# Fitting a nanobody to an RNase III domain-containing protein

An aspartate on a helix, with a methionine one turn away, marks the site this nanobody is modelled to occupy on an RNase III domain-containing protein from *Sporothrix schenckii*. None of these nanobodies has been made or assayed, and every structure and effect on binding is computed.

Target sequence: MKAPFSIQQPKDPRRSVWVVNEDPARLDRMYEKLLGPQLARNLPDELKWLAVTHKSFDNGRRGFNTRLAFFGRMILASETTRAIMSRPAAGAADAGQADAALADPYGREPFSHPALDNVDKLSTAQPHDYATPAKLTMLARDVGLPGVVRWKPRMPDNLEGSGITTVMTSTLYAIIGAVALHHGAAAANRIVQERIINYLAQ

Starting nanobody: EVQLVESGGGLVQPGGSLRLSCVGSGRTSKIDLTGWYRQAPGQEPEFLARIFKKGNLFYADSVKGRFTISRDLAKSTVYLQMDYLKPEDTAVYYCNALFKKKDGLAWGQGTQVTVSS

Predicted complex (target, then binder):
Amino acid sequence: MKAPFSIQQPKDPRRSVWVVNEDPARLDRMYEKLLGPQLARNLPDELKWLAVTHKSFDNGRRGFNTRLAFFGRMILASETTRAIMSRPAAGAADAGQADAALADPYGREPFSHPALDNVDKLSTAQPHDYATPAKLTMLARDVGLPGVVRWKPRMPDNLEGSGITTVMTSTLYAIIGAVALHHGAAAANRIVQERIINYLAQ
Amino acid sequence: EVQLVESGGGLVQPGGSLRLSCVGSGRTSKIDLTGWYRQAPGQEPEFLARIFKKGNLFYADSVKGRFTISRDLAKSTVYLQMDYLKPEDTAVYYCNALFKKKDGLAWGQGTQVTVSS
């Protein structure tokens, strides 16, 4: 399996053209910052490059990360939901509520199971409230993702107007998807909790 | 819009110290978190440190032990104390901040730090 490379050659840096990263060491440093050295070292090079290749690169003629991103977005949403349910109860007037909705005139007890203990927290906090595009883009910048993602902005002089937030967030999703495909769901869940959710929740 | 202004840069000898400040204006009481970056000529921007809303701190390995981020909430100011400075620390230093709701991520203009004899 060969690494996906751009067929667009970098041009003279003094020209007004968009240049993408071709240095594997730069890519590896980003992965190490995001995933830690163990998981980063064990990802195949082909998958590392695929996960950071946006469909705008080479007019979509190369493999790109859209399906990895879809997979990773689902994992992030699921793990964010689990993180909300694992938190202590917080927010308005929940303390000491005698739960009139739980009172039953016939003395029956509501169904209870440990997996359901915190489901009600979802009514006051949603997964997207913790993993907002702005927070995910901040994490992407903190690990150096903008310098290694392969994409073609419509306006090279205006990356924000070209959708860099969407590209950064979809690339983070794709990296999660790549970890899940190669290292398995448990590793992906751990990365999401330890390197993404815990970072964003602080 | 919200604005961030860095200050405290300058010329310093190797082994010296500097303290950078990042001051927010406008709706600064809604700052969620703040961070410091630097960029040397010809290099990619490098993340240095972040202070989160709850006060938790995070440092890049390259500066851990030498740089300290802190804040004064009453002054809406975040600081970067830089000790044992090396010529490799020569760069333009930027702060950014994430503001609550729809204000988004804001950046300062940068302050130059030069470490040389």
């Amino acid at each position: 399996m060969k690494a996906p490379f751009s067929i667009q050659q970098p041009k003279d840096p003094r020209r007004s053209v968009w240049v993408v990263n071709e240095d594997p060491a730069r890519l590896d440093r980003m992965y190490e910052k995001l995933l830690g050295p163990q998981l980063a070292r064990n990802l195949p090079d082909e998958l590392k490059w695929l996960a950071v290749t946006h469909k705008s690169f080479d007019n979509g003629r190369r493999g790109f990360n859209t399906r990895l991103a879809f997979f990773g977005r689902m994992i992030l949403a699921s793990e964010t939901t689990r993180a909300i349910m694992s938190r202590p109860a917080a927010g308005a007037a929940d303390a000491g509520q005698a739960d009139a909705a739980l009172a039953d005139p016939y003395g029956r007890e509501p169904f209870s199971h440990p997996a359901l203990d915190n489901v009600d927290k979802l009514s006051t906090a949603q997964p997207h409230d913790y993993a907002t595009p702005a927070k995910l883009t901040m994490l992407a910048r903190d690990v150096g993702l903008p310098g290694v993602v392969r994409w073609k902005p419509r306006m090279p002089d205006n990356l924000e107007g070209s959708g860099i937030t969407t590209v950064m967030t979809s690339t983070l999703y794709a990296i999660i998807g790549a970890v899940a495909l190669h290292h398995g769901a448990a590793a992906a869940n751990r990365i999401v909790q330890e390197r993404i959710i815990n970072y964003l929740a602080q | 819009e919200v604005q961030l202004v860095e200050s405290g840069g300058g010329l310093v000898q190797p082994g010296g110290s500097l303290r950078l400040s990042c001051v927010g204006s406008g709706r600064t009481s809604k700052i969620d978190l703040t961070g410091w970056y630097r960029q040397a000529p010809g290099q990619e921007p490098e993340f240095l440190a972040r202070i989160f809303k709850k006060g938790n701190l995070f440092y890049a390995d390259s500066v851990k032990g030498r740089f300290t981020i802190s804040r004064d909430l009453a002054k809406s100011t975040v600081y970067l104390q830089m000790d044992y400075l090396k010529p490799e620390d020569t760069a333009v230093y930027y702060c950014n901040a994430l503001f609550k709701k729809k204000d988004g991520l804001a950046w300062g203009q940068g302050t130059q730090v030069t470490v040389s004899s």

Numbering runs sequentially along each chain, not by an antibody scheme. Initially, the target's Asp142 pairs with the nanobody's Arg50, hydrogen-bonds to its Tyr37 and lies against its Phe47. Each candidate is built from the current lead, the best design so far, and compared with it.

## L98F

L98F, in CDR3, is predicted to be strongly deleterious. Leu98 rests against the target's Lys135, whereas the phenylalanine candidate has no reliable binding pose. A rigid ring may be hard to accommodate in these surroundings.

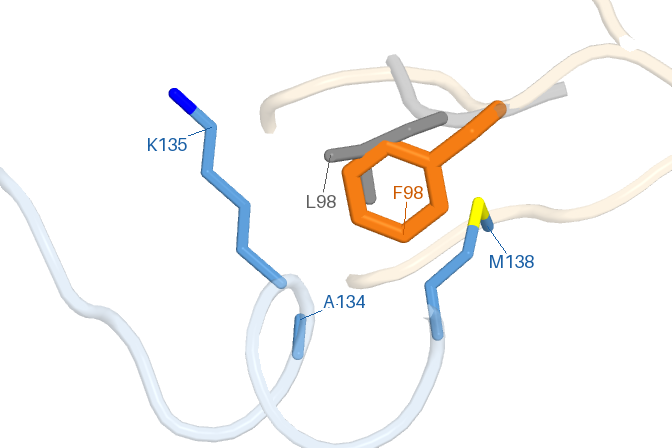
L98F near Ala134, Lys135 and Met138, with the old side chain gray, the new one orange and target residues blue. These views use one predicted model apiece and draw its polar contacts as dashes; the description keeps to bonds found in a majority of the models.

## R50K + F52K + L98T

R50K + F52K in CDR2, with L98T in CDR3, is predicted to be highly deleterious. Arg50 normally reaches the target's Met138, Asp142 and Tyr199, while Phe52 covers Tyr199 and Gln202. Two hydrophobic side chains become polar and no dependable pose emerges, but no single mutation can be blamed.

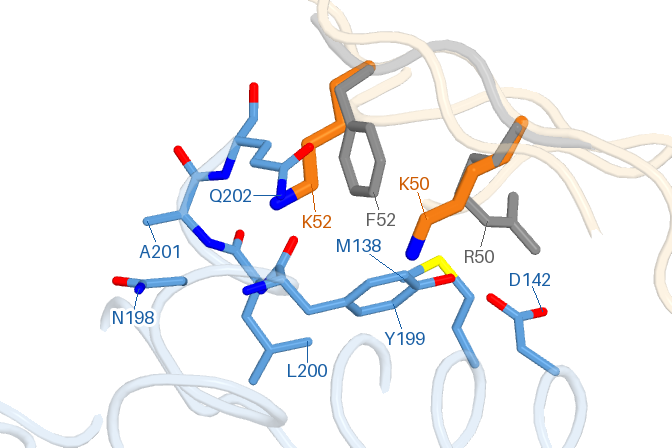
R50K and F52K overlaid on the lead's pose, near target Met138, Asp142, Tyr199 and Gln202.

## R50V + F52R + N56L

The prediction for R50V + F52R + N56L, all in CDR2, is sharply deleterious. Valine cannot form a salt bridge with the target's Asp142, arginine replaces the ring against Tyr199, and leucine replaces an asparagine that grazes Gln202. The complex becomes uncertain.

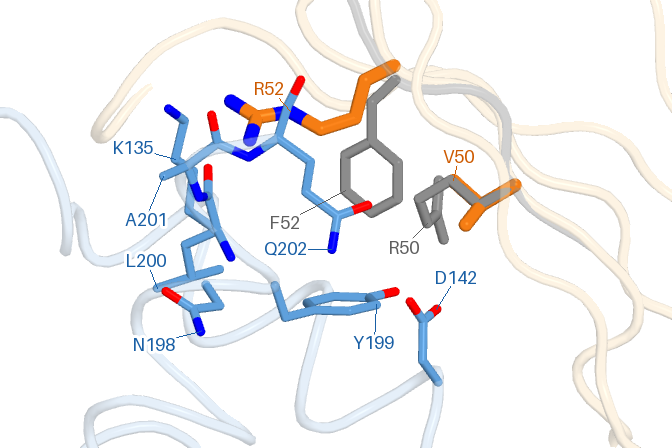
R50V and F52R overlaid on the lead's pose, near target Asp142, Tyr199 and Gln202.

## R50K

Alone, R50K is predicted to be strongly deleterious. Lysine keeps the charge, yet the model finds no convincing pose. Arginine's broad guanidinium group can pair with the target's Asp142 while hydrogen-bonding to Tyr199, a double role that a shorter side chain with one amino group probably cannot fill.

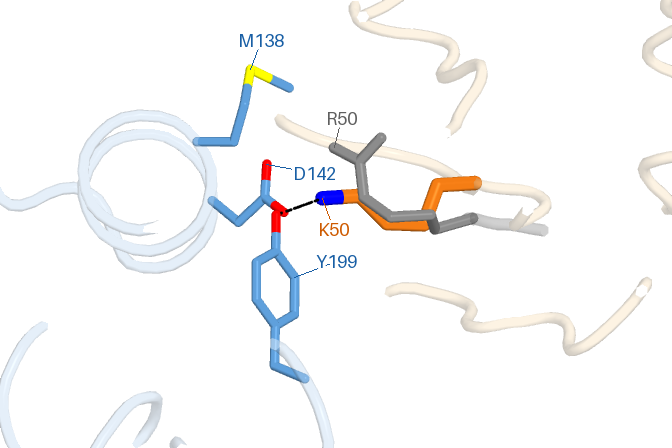
R50K beside target Met138, Asp142 and Tyr199.

## F58Y

F58Y, in CDR2, is predicted to be beneficial and becomes the current lead. Both rings lie against the target's Tyr199, so the contacts do not explain the gain. The hydroxyl may suit a partly exposed position while leaving the aromatic packing intact.

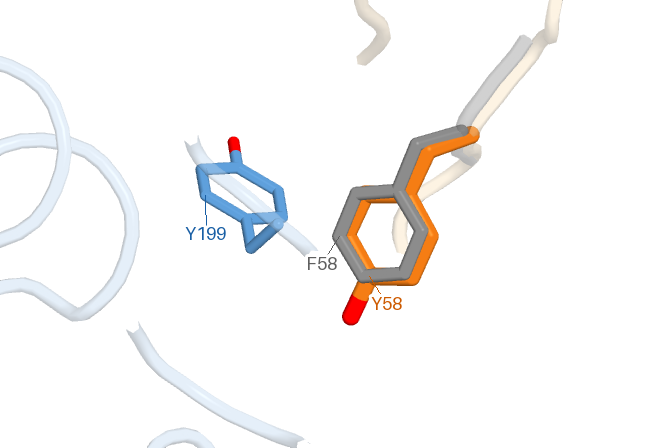
F58Y beside target Tyr199.

## F52N + L98S + L105I

A strongly deleterious effect is predicted for F52N + L98S + L105I. Small polar residues replace Phe52, which covers the target's Tyr199 and Gln202, and Leu98, which meets Ala134 and Lys135. Leu105, in CDR3, only brushes Met1 beforehand. Lost hydrophobic surface could explain why no pose settles.

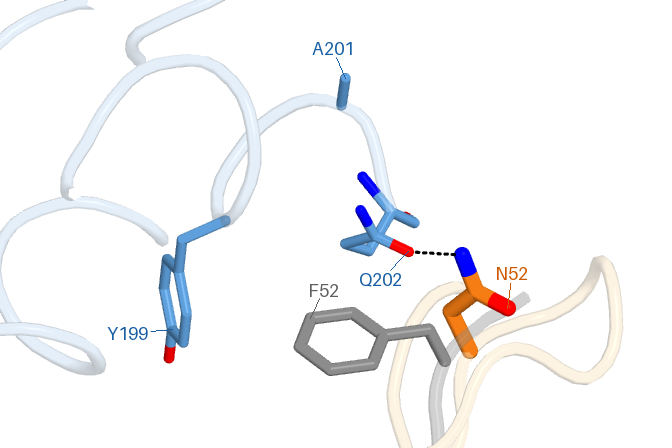
F52N near target Tyr199, Ala201 and Gln202.

## L33M

In CDR1, L33M is predicted to be beneficial, and it joins F58Y in the current lead. Like leucine, methionine sits against the target's Met138, but its flexible, unbranched chain may fit more closely. The nanobody's Asp32 also gains a salt bridge with the target's Lys135, while Arg50 slips off Met138.

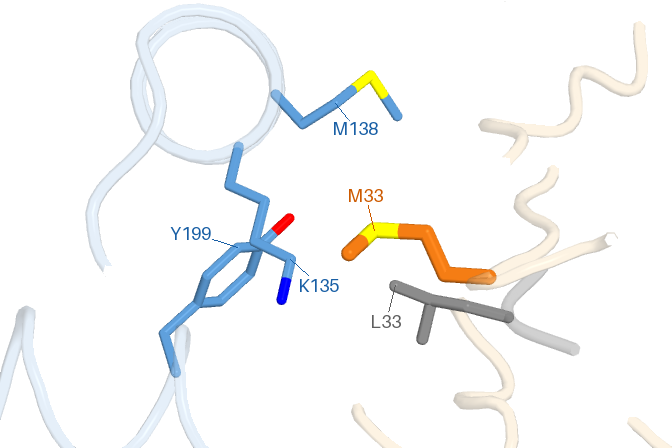
L33M among target Lys135, Met138 and Tyr199.

## R50I + F52T + N96L

R50I + F52T + N96L is predicted to be severely deleterious and yields no trustworthy pose. Isoleucine cannot reproduce Arg50's polar bonds to the target's Asp142 and Tyr199, and threonine offers less surface than Phe52. Asn96, in CDR3, only skims Met138 in the lead, and its mutation's share is unknown.

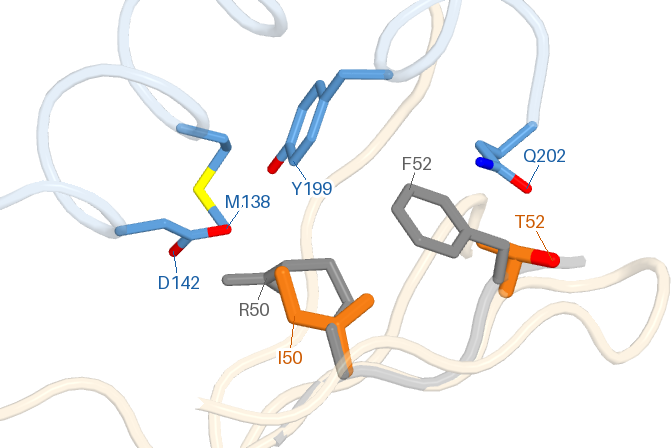
R50I and F52T overlaid on the lead's pose, near target Met138, Asp142, Tyr199 and Gln202.

## L105F

By itself, L105F is predicted to be strongly deleterious. Leucine touches the target's Met138, and the ring extends that contact to Thr137 and Arg141. Arg50 returns to Met138, but the framework's Gln39 loses its hydrogen bond to the backbone of target Ser6. Wider contact need not mean a better fit.

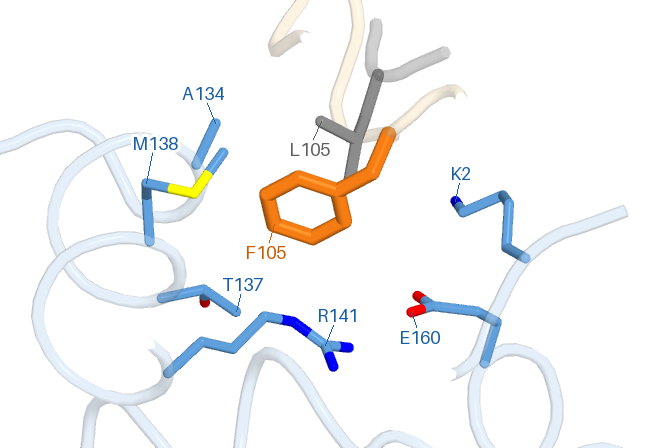
L105F near target Ala134, Thr137, Met138 and Arg141.

## K102R

K102R, in CDR3, is predicted to be neutral and is not kept. Neither side chain makes lasting contact with the target. Leu105 picks up the target's Arg141 and Gln39 again lets go of Ser6, so losing that bond is unlikely to explain the L105F result by itself.

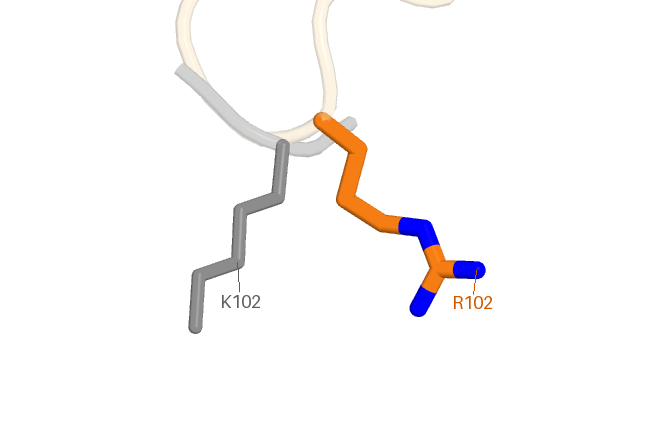
K102R, with no target residue close enough to draw.

## L98F on the L33M + F58Y background

Here L98F is predicted to be highly deleterious. Leucine touches the target's Ala134, Lys135 and Met138, while the ring misses Lys135. Gln39's bond to Ser6 also goes. New contacts from the nanobody's Tyr37, Arg50 and Asp61 to the target's Phe5, Met138 and Arg195, respectively, apparently do not compensate.

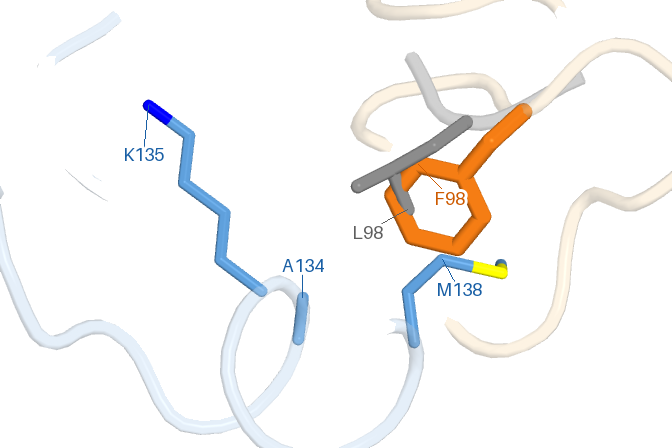
L98F beside target Ala134, Lys135 and Met138.

## F52Y

For F52Y, the predicted effect is strongly deleterious. Phe52 lies against the target's Tyr199 and Gln202, and adding a hydroxyl leaves the pose unresolved. Unlike position 58, this spot may lack room or a hydrogen-bonding partner for that group.

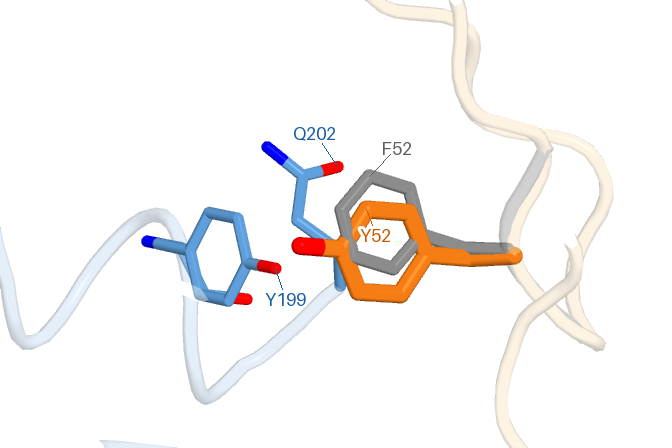
F52Y overlaid on the lead's pose, beside target Tyr199 and Gln202.

## F52H + N56F + L105I

F52H + N56F + L105I is predicted to be very deleterious, with no credible pose. Histidine is smaller and more polar than Phe52, phenylalanine cannot keep the hydrogen bond Asn56 now makes to the target's Gln202, and isoleucine reshapes a contact with Met138. Any of these could contribute.

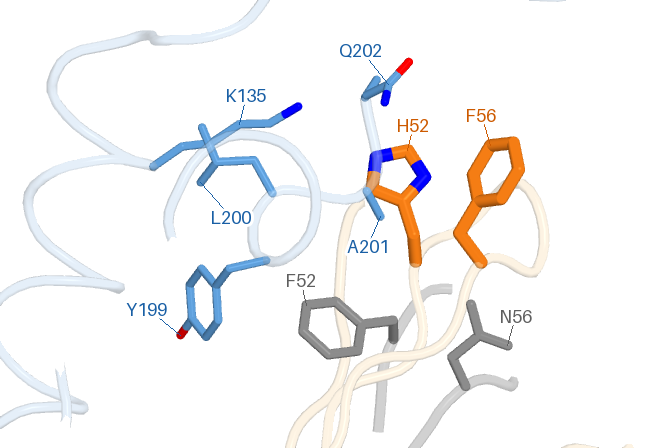
F52H and N56F near target Tyr199, Leu200, Ala201 and Gln202.

## D32R

The CDR1 mutation D32R is predicted to be sharply deleterious. Asp32 pairs with the target's Lys135, and arginine would put a bulky positive group near that lysine. Repulsion is a plausible reason that no firm pose remains.

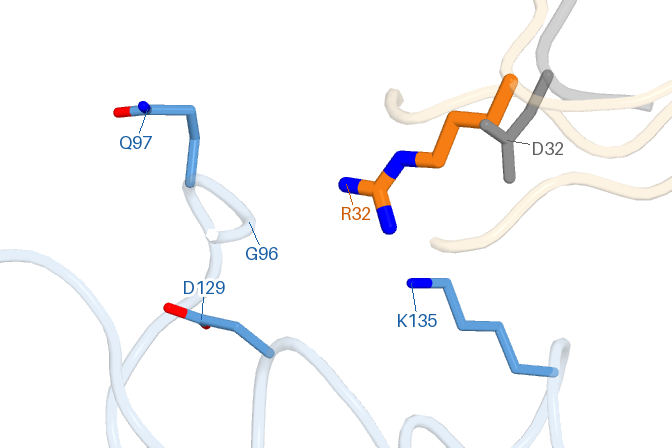
D32R near target Gly96, Gln97, Asp129 and Lys135.

## L98F + G104A + L105F

Together in CDR3, L98F + G104A + L105F are predicted to be beneficial, and all enter the current lead. Phe98 rests on the target's Lys135, while Phe105 covers Ala134 and Met138, both of which Leu98 used to touch. Ala104 lightly meets Ala134, where glycine had no steady contact.

Elsewhere, the nanobody's Tyr37 gains the target's Phe5, Arg50 regains Met138, and Glu44 trades its salt bridge with Arg26 for contact with Gly147. Asp32's salt bridge disappears too, so it seems dispensable.

Each phenylalanine alone is predicted to harm the same lead, so their effects depend on context. The rings may accommodate each other, or alanine may restrain the loop in a suitable shape. No candidate separates these possibilities.

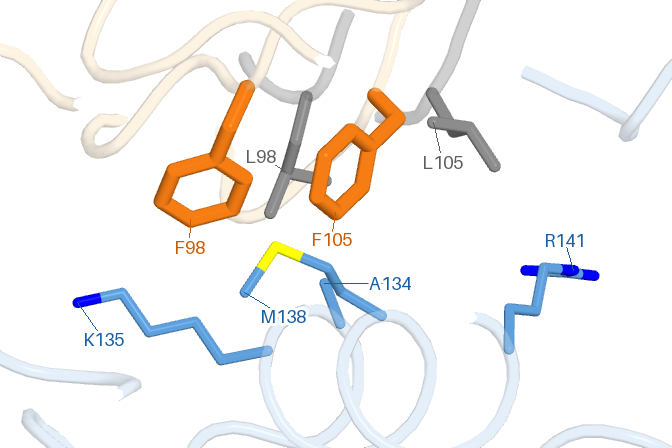
L98F and L105F near target Ala134, Lys135, Met138 and Arg141.

## F105R

F105R is predicted to be strongly deleterious, leaving no well-defined complex. It replaces the ring over the target's nonpolar Ala134 and Met138 with a charged group, which the nearby target Arg141 may also repel.

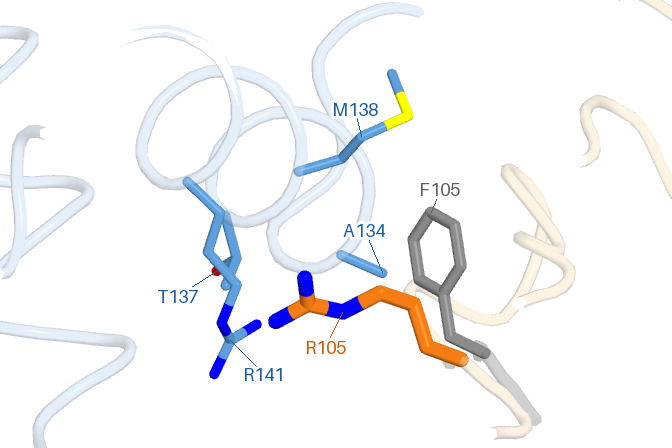
F105R overlaid on the lead's pose, near target Ala134, Thr137, Met138 and Arg141.

## D103E

D103E, in CDR3, carries a large deleterious effect in the prediction. Asp103 hydrogen-bonds to the target's Thr132 and the backbone of Ala134, at the start of a helix. Glutamate still touches Ala134 but loses both bonds, probably because its extra methylene misplaces the carboxylate. Gln39 also releases the target's Ser6, and Glu44 swings from Gly147 back to Arg26. Added packing by the nanobody's Met33 and Arg50 does not offset the loss.

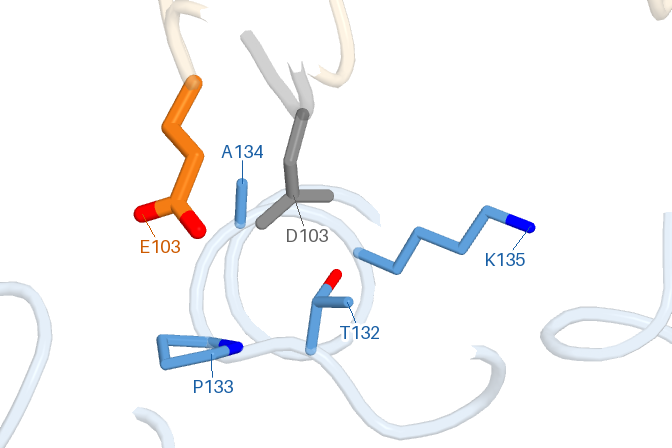
D103E beside target Thr132, Pro133, Ala134 and Lys135.

## The final design

The best design carries L33M + F58Y + L98F + G104A + L105F. It is predicted to be a large improvement on the start, with a confidently modelled interface.

Final nanobody: EVQLVESGGGLVQPGGSLRLSCVGSGRTSKIDMTGWYRQAPGQEPEFLARIFKKGNLYYADSVKGRFTISRDLAKSTVYLQMDYLKPEDTAVYYCNAFFKKKDAFAWGQGTQVTVSS

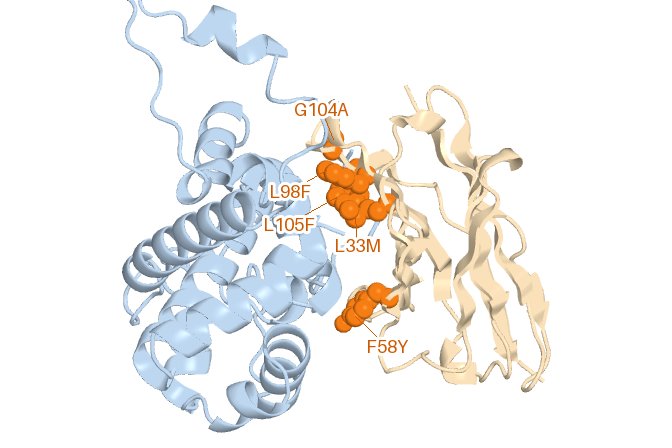
The final complex, with the target pale blue, the nanobody pale orange and mutated side chains as orange spheres.

## What this target wants

The predictions favor arginine at nanobody position 50, linking the target's Asp142 and Tyr199. Around Tyr199 they favor phenylalanine at 52 and tyrosine at 58, with Asn56 hydrogen-bonding to the target's Gln202.

Along the target's Ala134, Lys135 and Met138, they favor hydrophobic side chains: methionine at 33, and phenylalanines at 98 and 105 introduced together with alanine at 104. A short aspartate at 103 suits the start of that helix.

The framework supplies much of the remaining modelled interface, although no candidate mutates it. Tyr37 and Phe47 meet the target's Asp142, while Gln39, Pro45, Tyr94 and Trp107 gather around its Phe5.

The predictions argue against arginine at 32 or 105, and against adding either CDR3 phenylalanine alone. They also discourage R50K, F52Y and D103E, conservative-looking mutations at positions where exact shape and reach appear to matter.